Q: The target is the putative pterin-4-alpha-carbinolamine dehydratase of Legionella pneumophila: MTSDLSSKHCESCEGIGAALNSEQIKNLLPQLNTKWEVTEDNRIIKRAFSFKNFYETMAFVNAIAWIANIENHHPDLEVGYNYCRVHFMTHALNGLTHNDFICAAKIDKLLVD

The starting nanobody, numbered sequentially along its chain, is: EVQLLESGGGEVQPGGSLRLSCAASGFISPTDVLSWYRQAPGKQREWVSVIFFFGRTLYAESVKGRFTISRDNAKNTLYLQMSSLRAEDTAVYYCAKFTTILIARGFLPEFYWGQGTLVTVKP

The two are predicted to dock like this:
Amino acid sequence: MTSDLSSKHCESCEGIGAALNSEQIKNLLPQLNTKWEVTEDNRIIKRAFSFKNFYETMAFVNAIAWIANIENHHPDLEVGYNYCRVHFMTHALNGLTHNDFICAAKIDKLLVD
Amino acid sequence: EVQLLESGGGEVQPGGSLRLSCAASGFISPTDVLSWYRQAPGKQREWVSVIFFFGRTLYAESVKGRFTISRDNAKNTLYLQMSSLRAEDTAVYYCAKFTTILIARGFLPEFYWGQGTLVTVKP
Repeated sequence: MTSDLSSKHCESCEGIGAALNSEQIKNLLPQLNTKWEVTEDNRIIKRAFSFKNFYETMAFVNAIAWIANIENHHPDLEVGYNYCRVHFMTHALNGLTHNDFICAAKIDKLLVD
Repeated sequence: EVQLLESGGGEVQPGGSLRLSCAASGFISPTDVLSWYRQAPGKQREWVSVIFFFGRTLYAESVKGRFTISRDNAKNTLYLQMSSLRAEDTAVYYCAKFTTILIARGFLPEFYWGQGTLVTVKP
């Protein structure tokens, strides 16, 4: 069992310095649900989520918004009637950081039962 | 608009138990995120526990195994059962409702806060 990213906390971007390189991303991505994809030349991770209806979609949106507020690290979202597409990037660095992976892992845990 | 009122605080000996209640005067949707926060003297407010839709819960590491969050949608009430209380649990405890509100250009996150209830665990 790999270490649990979801138990970690996001750090201030000002202390991070640089975006992750491709080797670091290769080590982190397997720790997430397999549906997360790396895109935009290693700058974004994304995952699409589907739901039964708008009620469950908005419940999910509320949950990830709460997590983002606690971690002070926010995704970009595309929300429809029964789907939510989640994109993480560290905008200050125009790339990926550990924060992106930590938040993605926390979101993965919302759906585990 | 919704108003939240905490009750159940008081003084307790170390190792004791308290049950906090948070009554809402307005509608609380099952999709709303309900949570407890606390603020000790001289410290920043910190989250303690959260309950998401369908009953999924999380706890701050410092209270895990000792505190239990629950909600009763029919009574519009959020609870925090606290056990094995310690001096460091002394704080004003706040319940909070978190939701997103649909607006013309997207969604606006909103917190609604209670007034707080004091919990004092004697040294």

A: Every structure and outcome here is a computed prediction, with no experimental confirmation.

Q: Round 1 makes T100->V, F107->L and F111->Y in the binder's CDR3. Does this variant outperform the start?

A: Yes, it is predicted to bind better and becomes the baseline. V100 gives up threonine's side-chain hydrogen bond to target N62 but keeps the backbone one. F107 lies against target M58 and V79, whereas L107 only grazes V61 and L77. Y111, with its added hydroxyl, turns packing against target N69 into a hydrogen bond. The mutations arrive together, so none earns the credit alone.

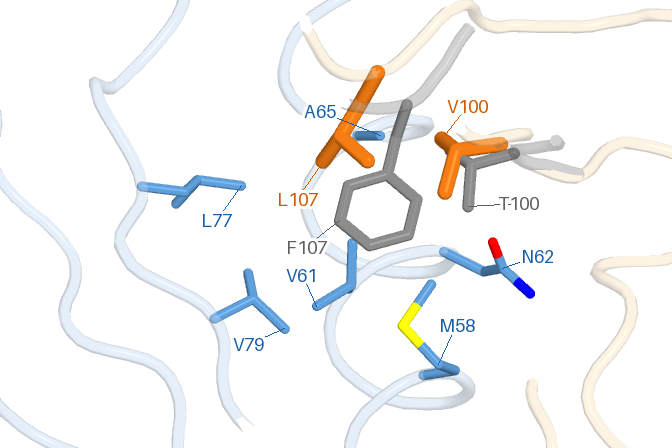
T100->V and F107->L near target M58, V61, N62, L77 and V79, with old side chains gray, new ones orange and target residues blue. Each close-up shows one of several predicted models, with close polar atoms joined by dashes; the text counts only contacts that most of the models share.

Q: Round 2 makes R56->K in CDR2. Is the target bound less tightly?

A: No, slightly more tightly in the prediction, so K56 is carried forward. In the baseline, arginine only brushes target K109 and L110. Lysine keeps the positive charge and hydrogen-bonds to the K109 backbone, which may account for the small edge.

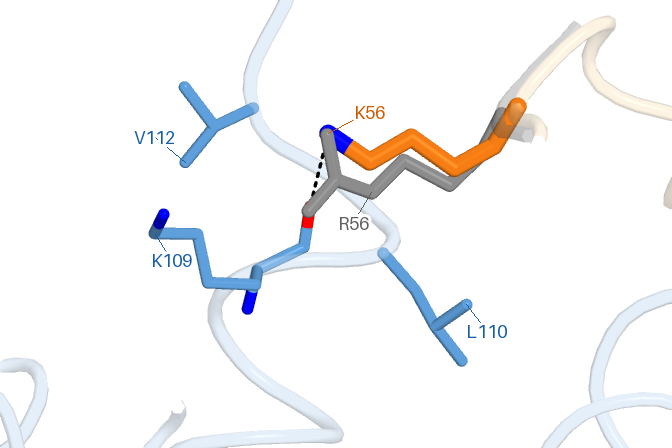
R56->K beside target K109, L110 and V112.

Q: What is the net effect of F54->R in the binder's CDR2 in round 3?

A: A slight predicted gain, and R54 joins the baseline. Phenylalanine rests on target A59 and F60, while arginine forms a salt bridge with E56 on the same helix. Binder F53 also picks up target L111. Pairing charges here seems to repay the lost aromatic contact.

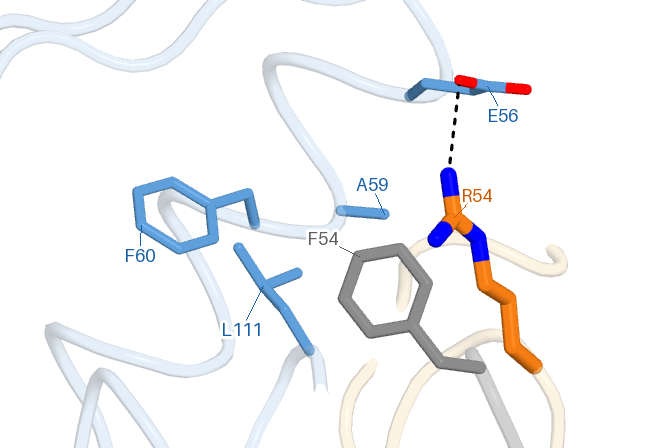
F54->R with target E56, A59, F60 and L111.

Q: In round 4, can K56->I out-bind the baseline?

A: No, it is predicted to tie, so K56 stays. Lysine now only skims target K109, L110 and V112, and the hydrophobic isoleucine settles against L110. Binder R54 swaps its salt bridge from target E56 to D113, while binder Y37 loses its hydrogen bond to target W66. These shifts may roughly cancel.

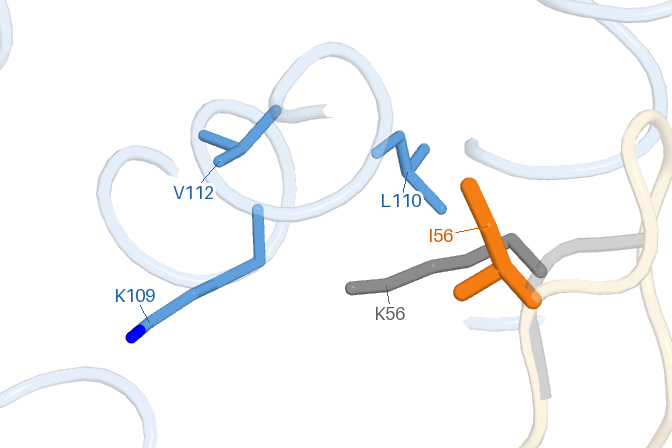
K56->I beside target K109, L110 and V112.

Q: Round 5 combines F98->H, T99->H and V100->Y in CDR3. Would you keep it or drop it?

A: Drop it; predicted binding suffers badly. H98 retains target W66 but loses A65, and H99 hydrogen-bonds to target N62 as threonine does. Y100 keeps the backbone bond and reaches target A65 and N69, but gives up valine's packing on V61 and N62. A more polar ring at 98 or extra bulk at 99 and 100 may suit this helix poorly, though the effects cannot be separated.

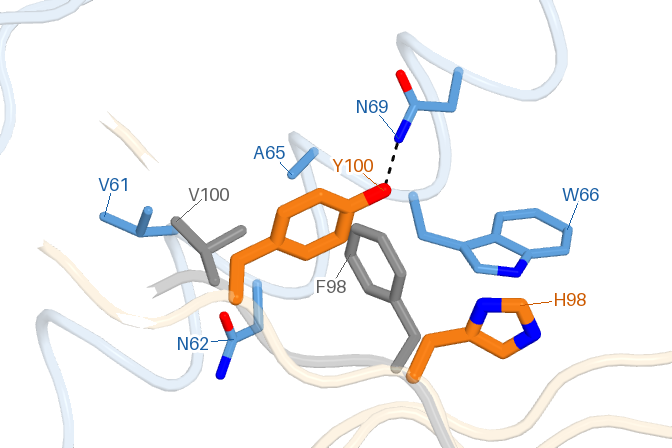
V100->Y and F98->H against target V61, N62, A65, W66 and N69.

Q: Explain what L108->V in CDR3 does in round 6.

A: It leaves predicted binding about the same, and the baseline stands. Neither side chain makes lasting contact with the target, which probably explains the tolerance, even though binder F53 shifts from target F60 and A63 to E56.

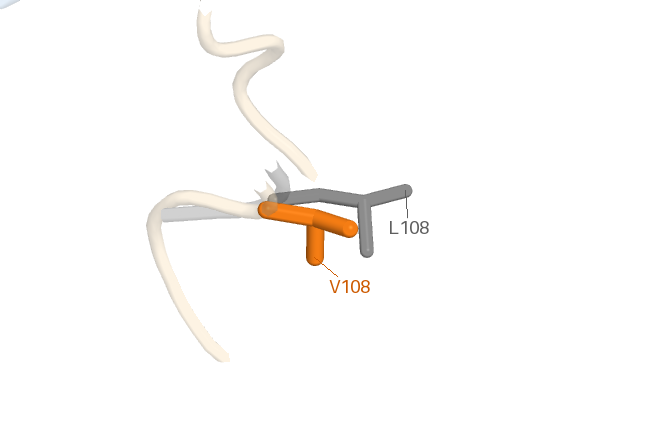
L108->V, with no target residue close enough to draw.

Q: Does round 7's Y111->H variant outperform the baseline?

A: No, they are predicted to perform alike, so Y111 remains. Tyrosine hydrogen-bonds to target N69, which the shorter histidine hardly reaches. That bond appears to contribute little.

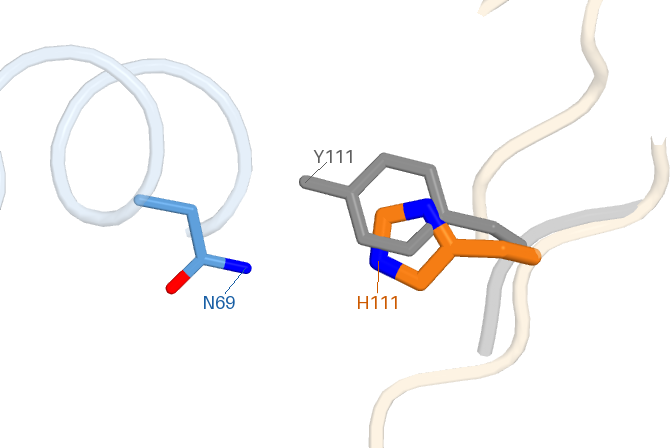
Y111->H next to target N69.

Q: Is the target bound less tightly after K56->Y in round 8?

A: Yes, modelled binding is weaker, and K56 stays. The ring lies against target K109 and L110, which lysine only skims. Elsewhere, binder R54 loses its salt bridge to target E56, and binder F53 and Y37 lose their links to target L111 and W66. Isoleucine ties despite the same losses, so the difference may be that R54 finds no replacement salt bridge here.

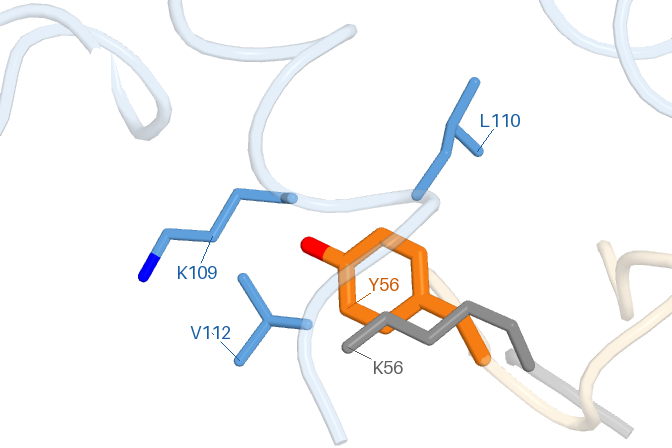
K56->Y beside target K109, L110 and V112.

Q: Round 9 makes F52->N in CDR2. What is the net effect?

A: A large predicted loss, so F52 is retained. Its ring covers a hydrophobic patch formed by target A63, W66, I67 and L110. Asparagine keeps only L110, adding a hydrogen bond to its backbone, and binder F53 loses target F60, A63 and L111. A small polar side chain apparently cannot replace that nonpolar surface, even with new packing from binder V33, S35 and V50.

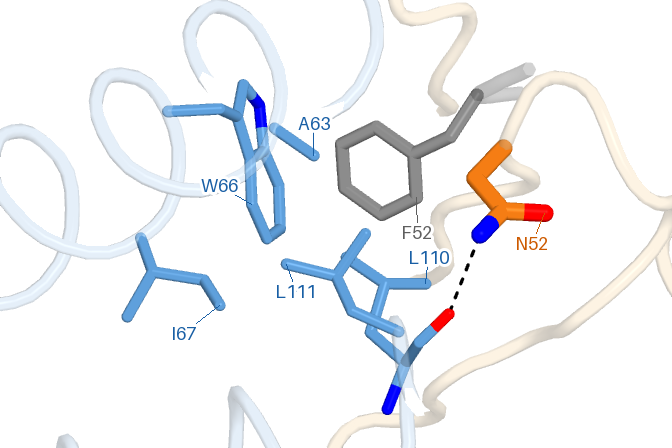
F52->N among target A63, W66, I67, L110 and L111.

Q: Round 10 brings V33->W in CDR1 together with F52->M and K56->L. Can it out-bind the baseline?

A: No, it is predicted to fall far short and is set aside. In the baseline, binder V33 sits against target N62 and W66, and binder F52 covers the adjoining patch. The variant cannot be placed reliably on the target, so its contacts are unknown. Crowding by tryptophan and loss of the phenyl ring are plausible causes, but only guesses.

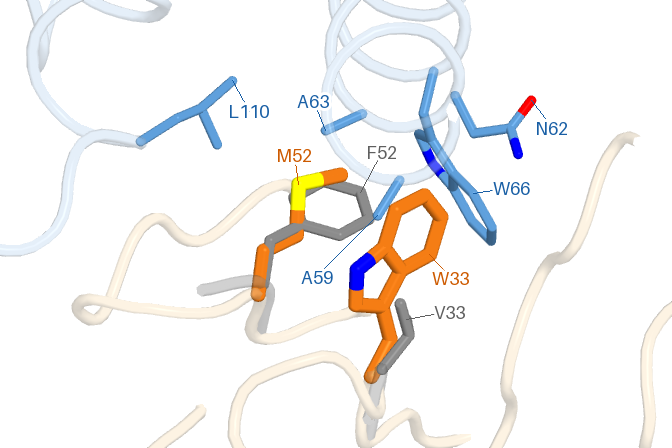
V33->W and F52->M near target A59, N62, A63, W66 and L110, with the old binder laid onto the new pose.

Q: Would you keep or drop round 11's T31->H in CDR1?

A: Either way; predicted binding doesn't shift, and the baseline keeps T31. Both residues rest on target Y55 and A59 and make a backbone hydrogen bond to N62. That bond needs no particular side chain, which may explain the tie.

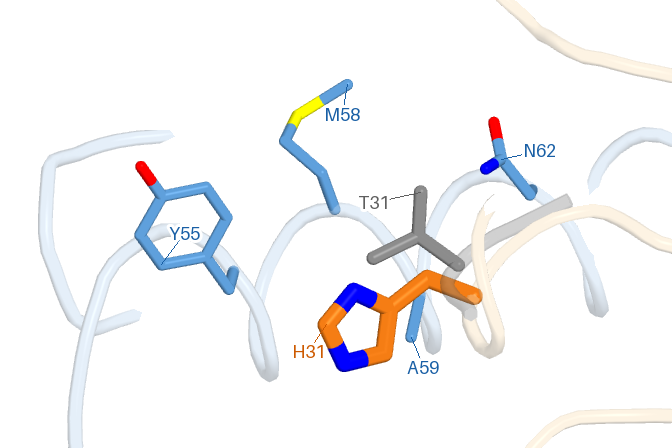
T31->H with target Y55, M58, A59 and N62.

Q: Explain what K56->R does in round 12.

A: It leaves computed binding essentially unchanged, so K56 stays. The restored arginine hydrogen-bonds to the backbone of target K109 and leans on L110, closer contact than lysine makes, yet without benefit. This suggests that lysine's edge in round 2 is marginal.

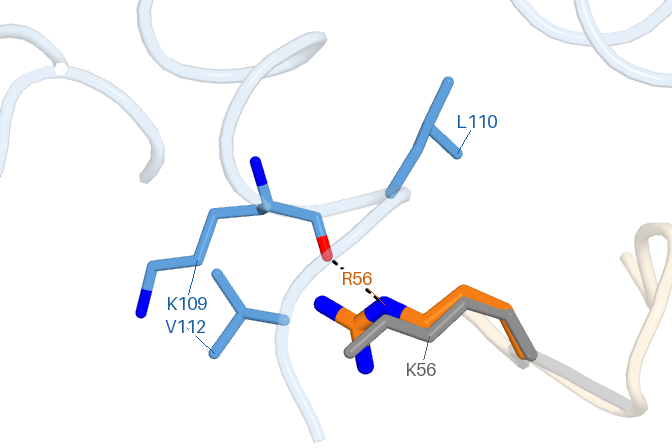
K56->R beside target K109, L110 and V112.

Q: Round 13 combines F52->V, V100->N and P109->L. Does it outperform the baseline?

A: No, it is predicted to underperform by a wide margin and is dropped. V52 reaches only target A63 within the patch that phenylalanine covers. N100 hydrogen-bonds to target N62 but loses valine's backbone bond and packing. Binder L109 meets target A65, whereas proline just grazes N69. Round 9 makes the loss of F52 a likely contributor, although this round does not isolate it.

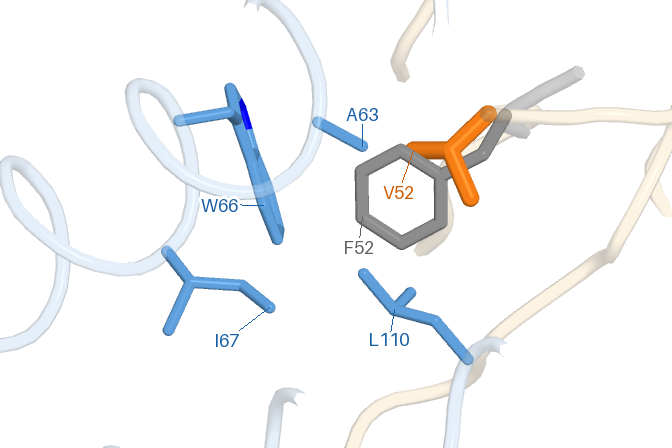
F52->V facing target A63, W66, I67 and L110.

Q: Is the target bound less tightly after R54->L in round 14?

A: Yes, the predicted hold is weaker, so R54 stays. Leucine cannot form the salt bridge to target E56 and finds no stable contact instead. Binder F52 also loses target I67, and binder F53 slides from target F60 and A63 to Y55 and E56. Arginine's charge and phenylalanine's ring each seem to give this position a foothold that leucine lacks.

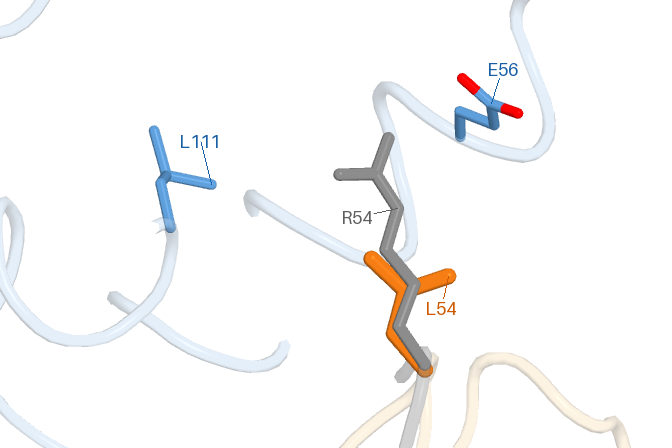
R54->L near target E56 and L111.

Q: Which design ranks best overall?

A: The baseline from round 3, carrying F54->R, R56->K, T100->V, F107->L and F111->Y. It is predicted to bind far better than the start, with a confidently modelled interface.

Its sequence is: EVQLLESGGGEVQPGGSLRLSCAASGFISPTDVLSWYRQAPGKQREWVSVIFFRGKTLYAESVKGRFTISRDNAKNTLYLQMSSLRAEDTAVYYCAKFTVILIARGLLPEYYWGQGTLVTVKP

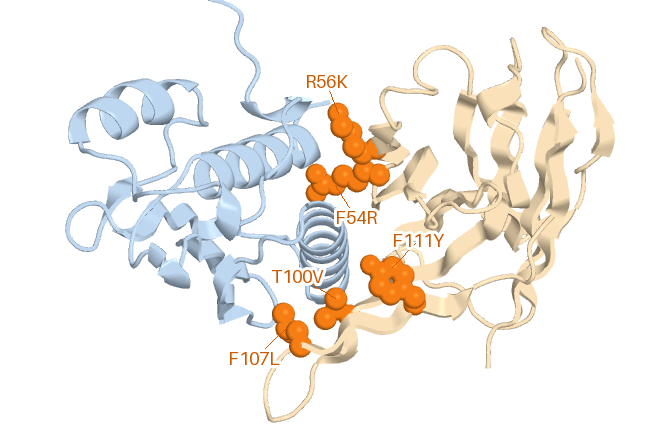
The whole final complex, with the target pale blue, the binder pale orange and side chains that differ from the start as orange spheres.

Q: What does this target want from a binder?

A: The predictions favor hydrophobic cover for the helical surface around target W66. Binder F52 has the clearest support, with V33, W47, V50 and F98 also gathered around that tryptophan and F53 on the neighboring patch. In CDR3, the favored combination places compact V100 against target V61 and N62, L107 against target V61 and L77, and Y111 at target N69. Binder T31, T99 and V100 all hydrogen-bond to target N62.

At binder position 54, the predictions favor arginine paired with target E56, slightly ahead of phenylalanine and plainly ahead of leucine. Binder position 56 accepts lysine, arginine or isoleucine, 31 and 111 tolerate histidine, and 108 tolerates valine. The changes to avoid are a small polar residue at 52, leucine at 54, tyrosine at 56, and combinations that remove F52 or put bulky, more polar rings across 98 to 100.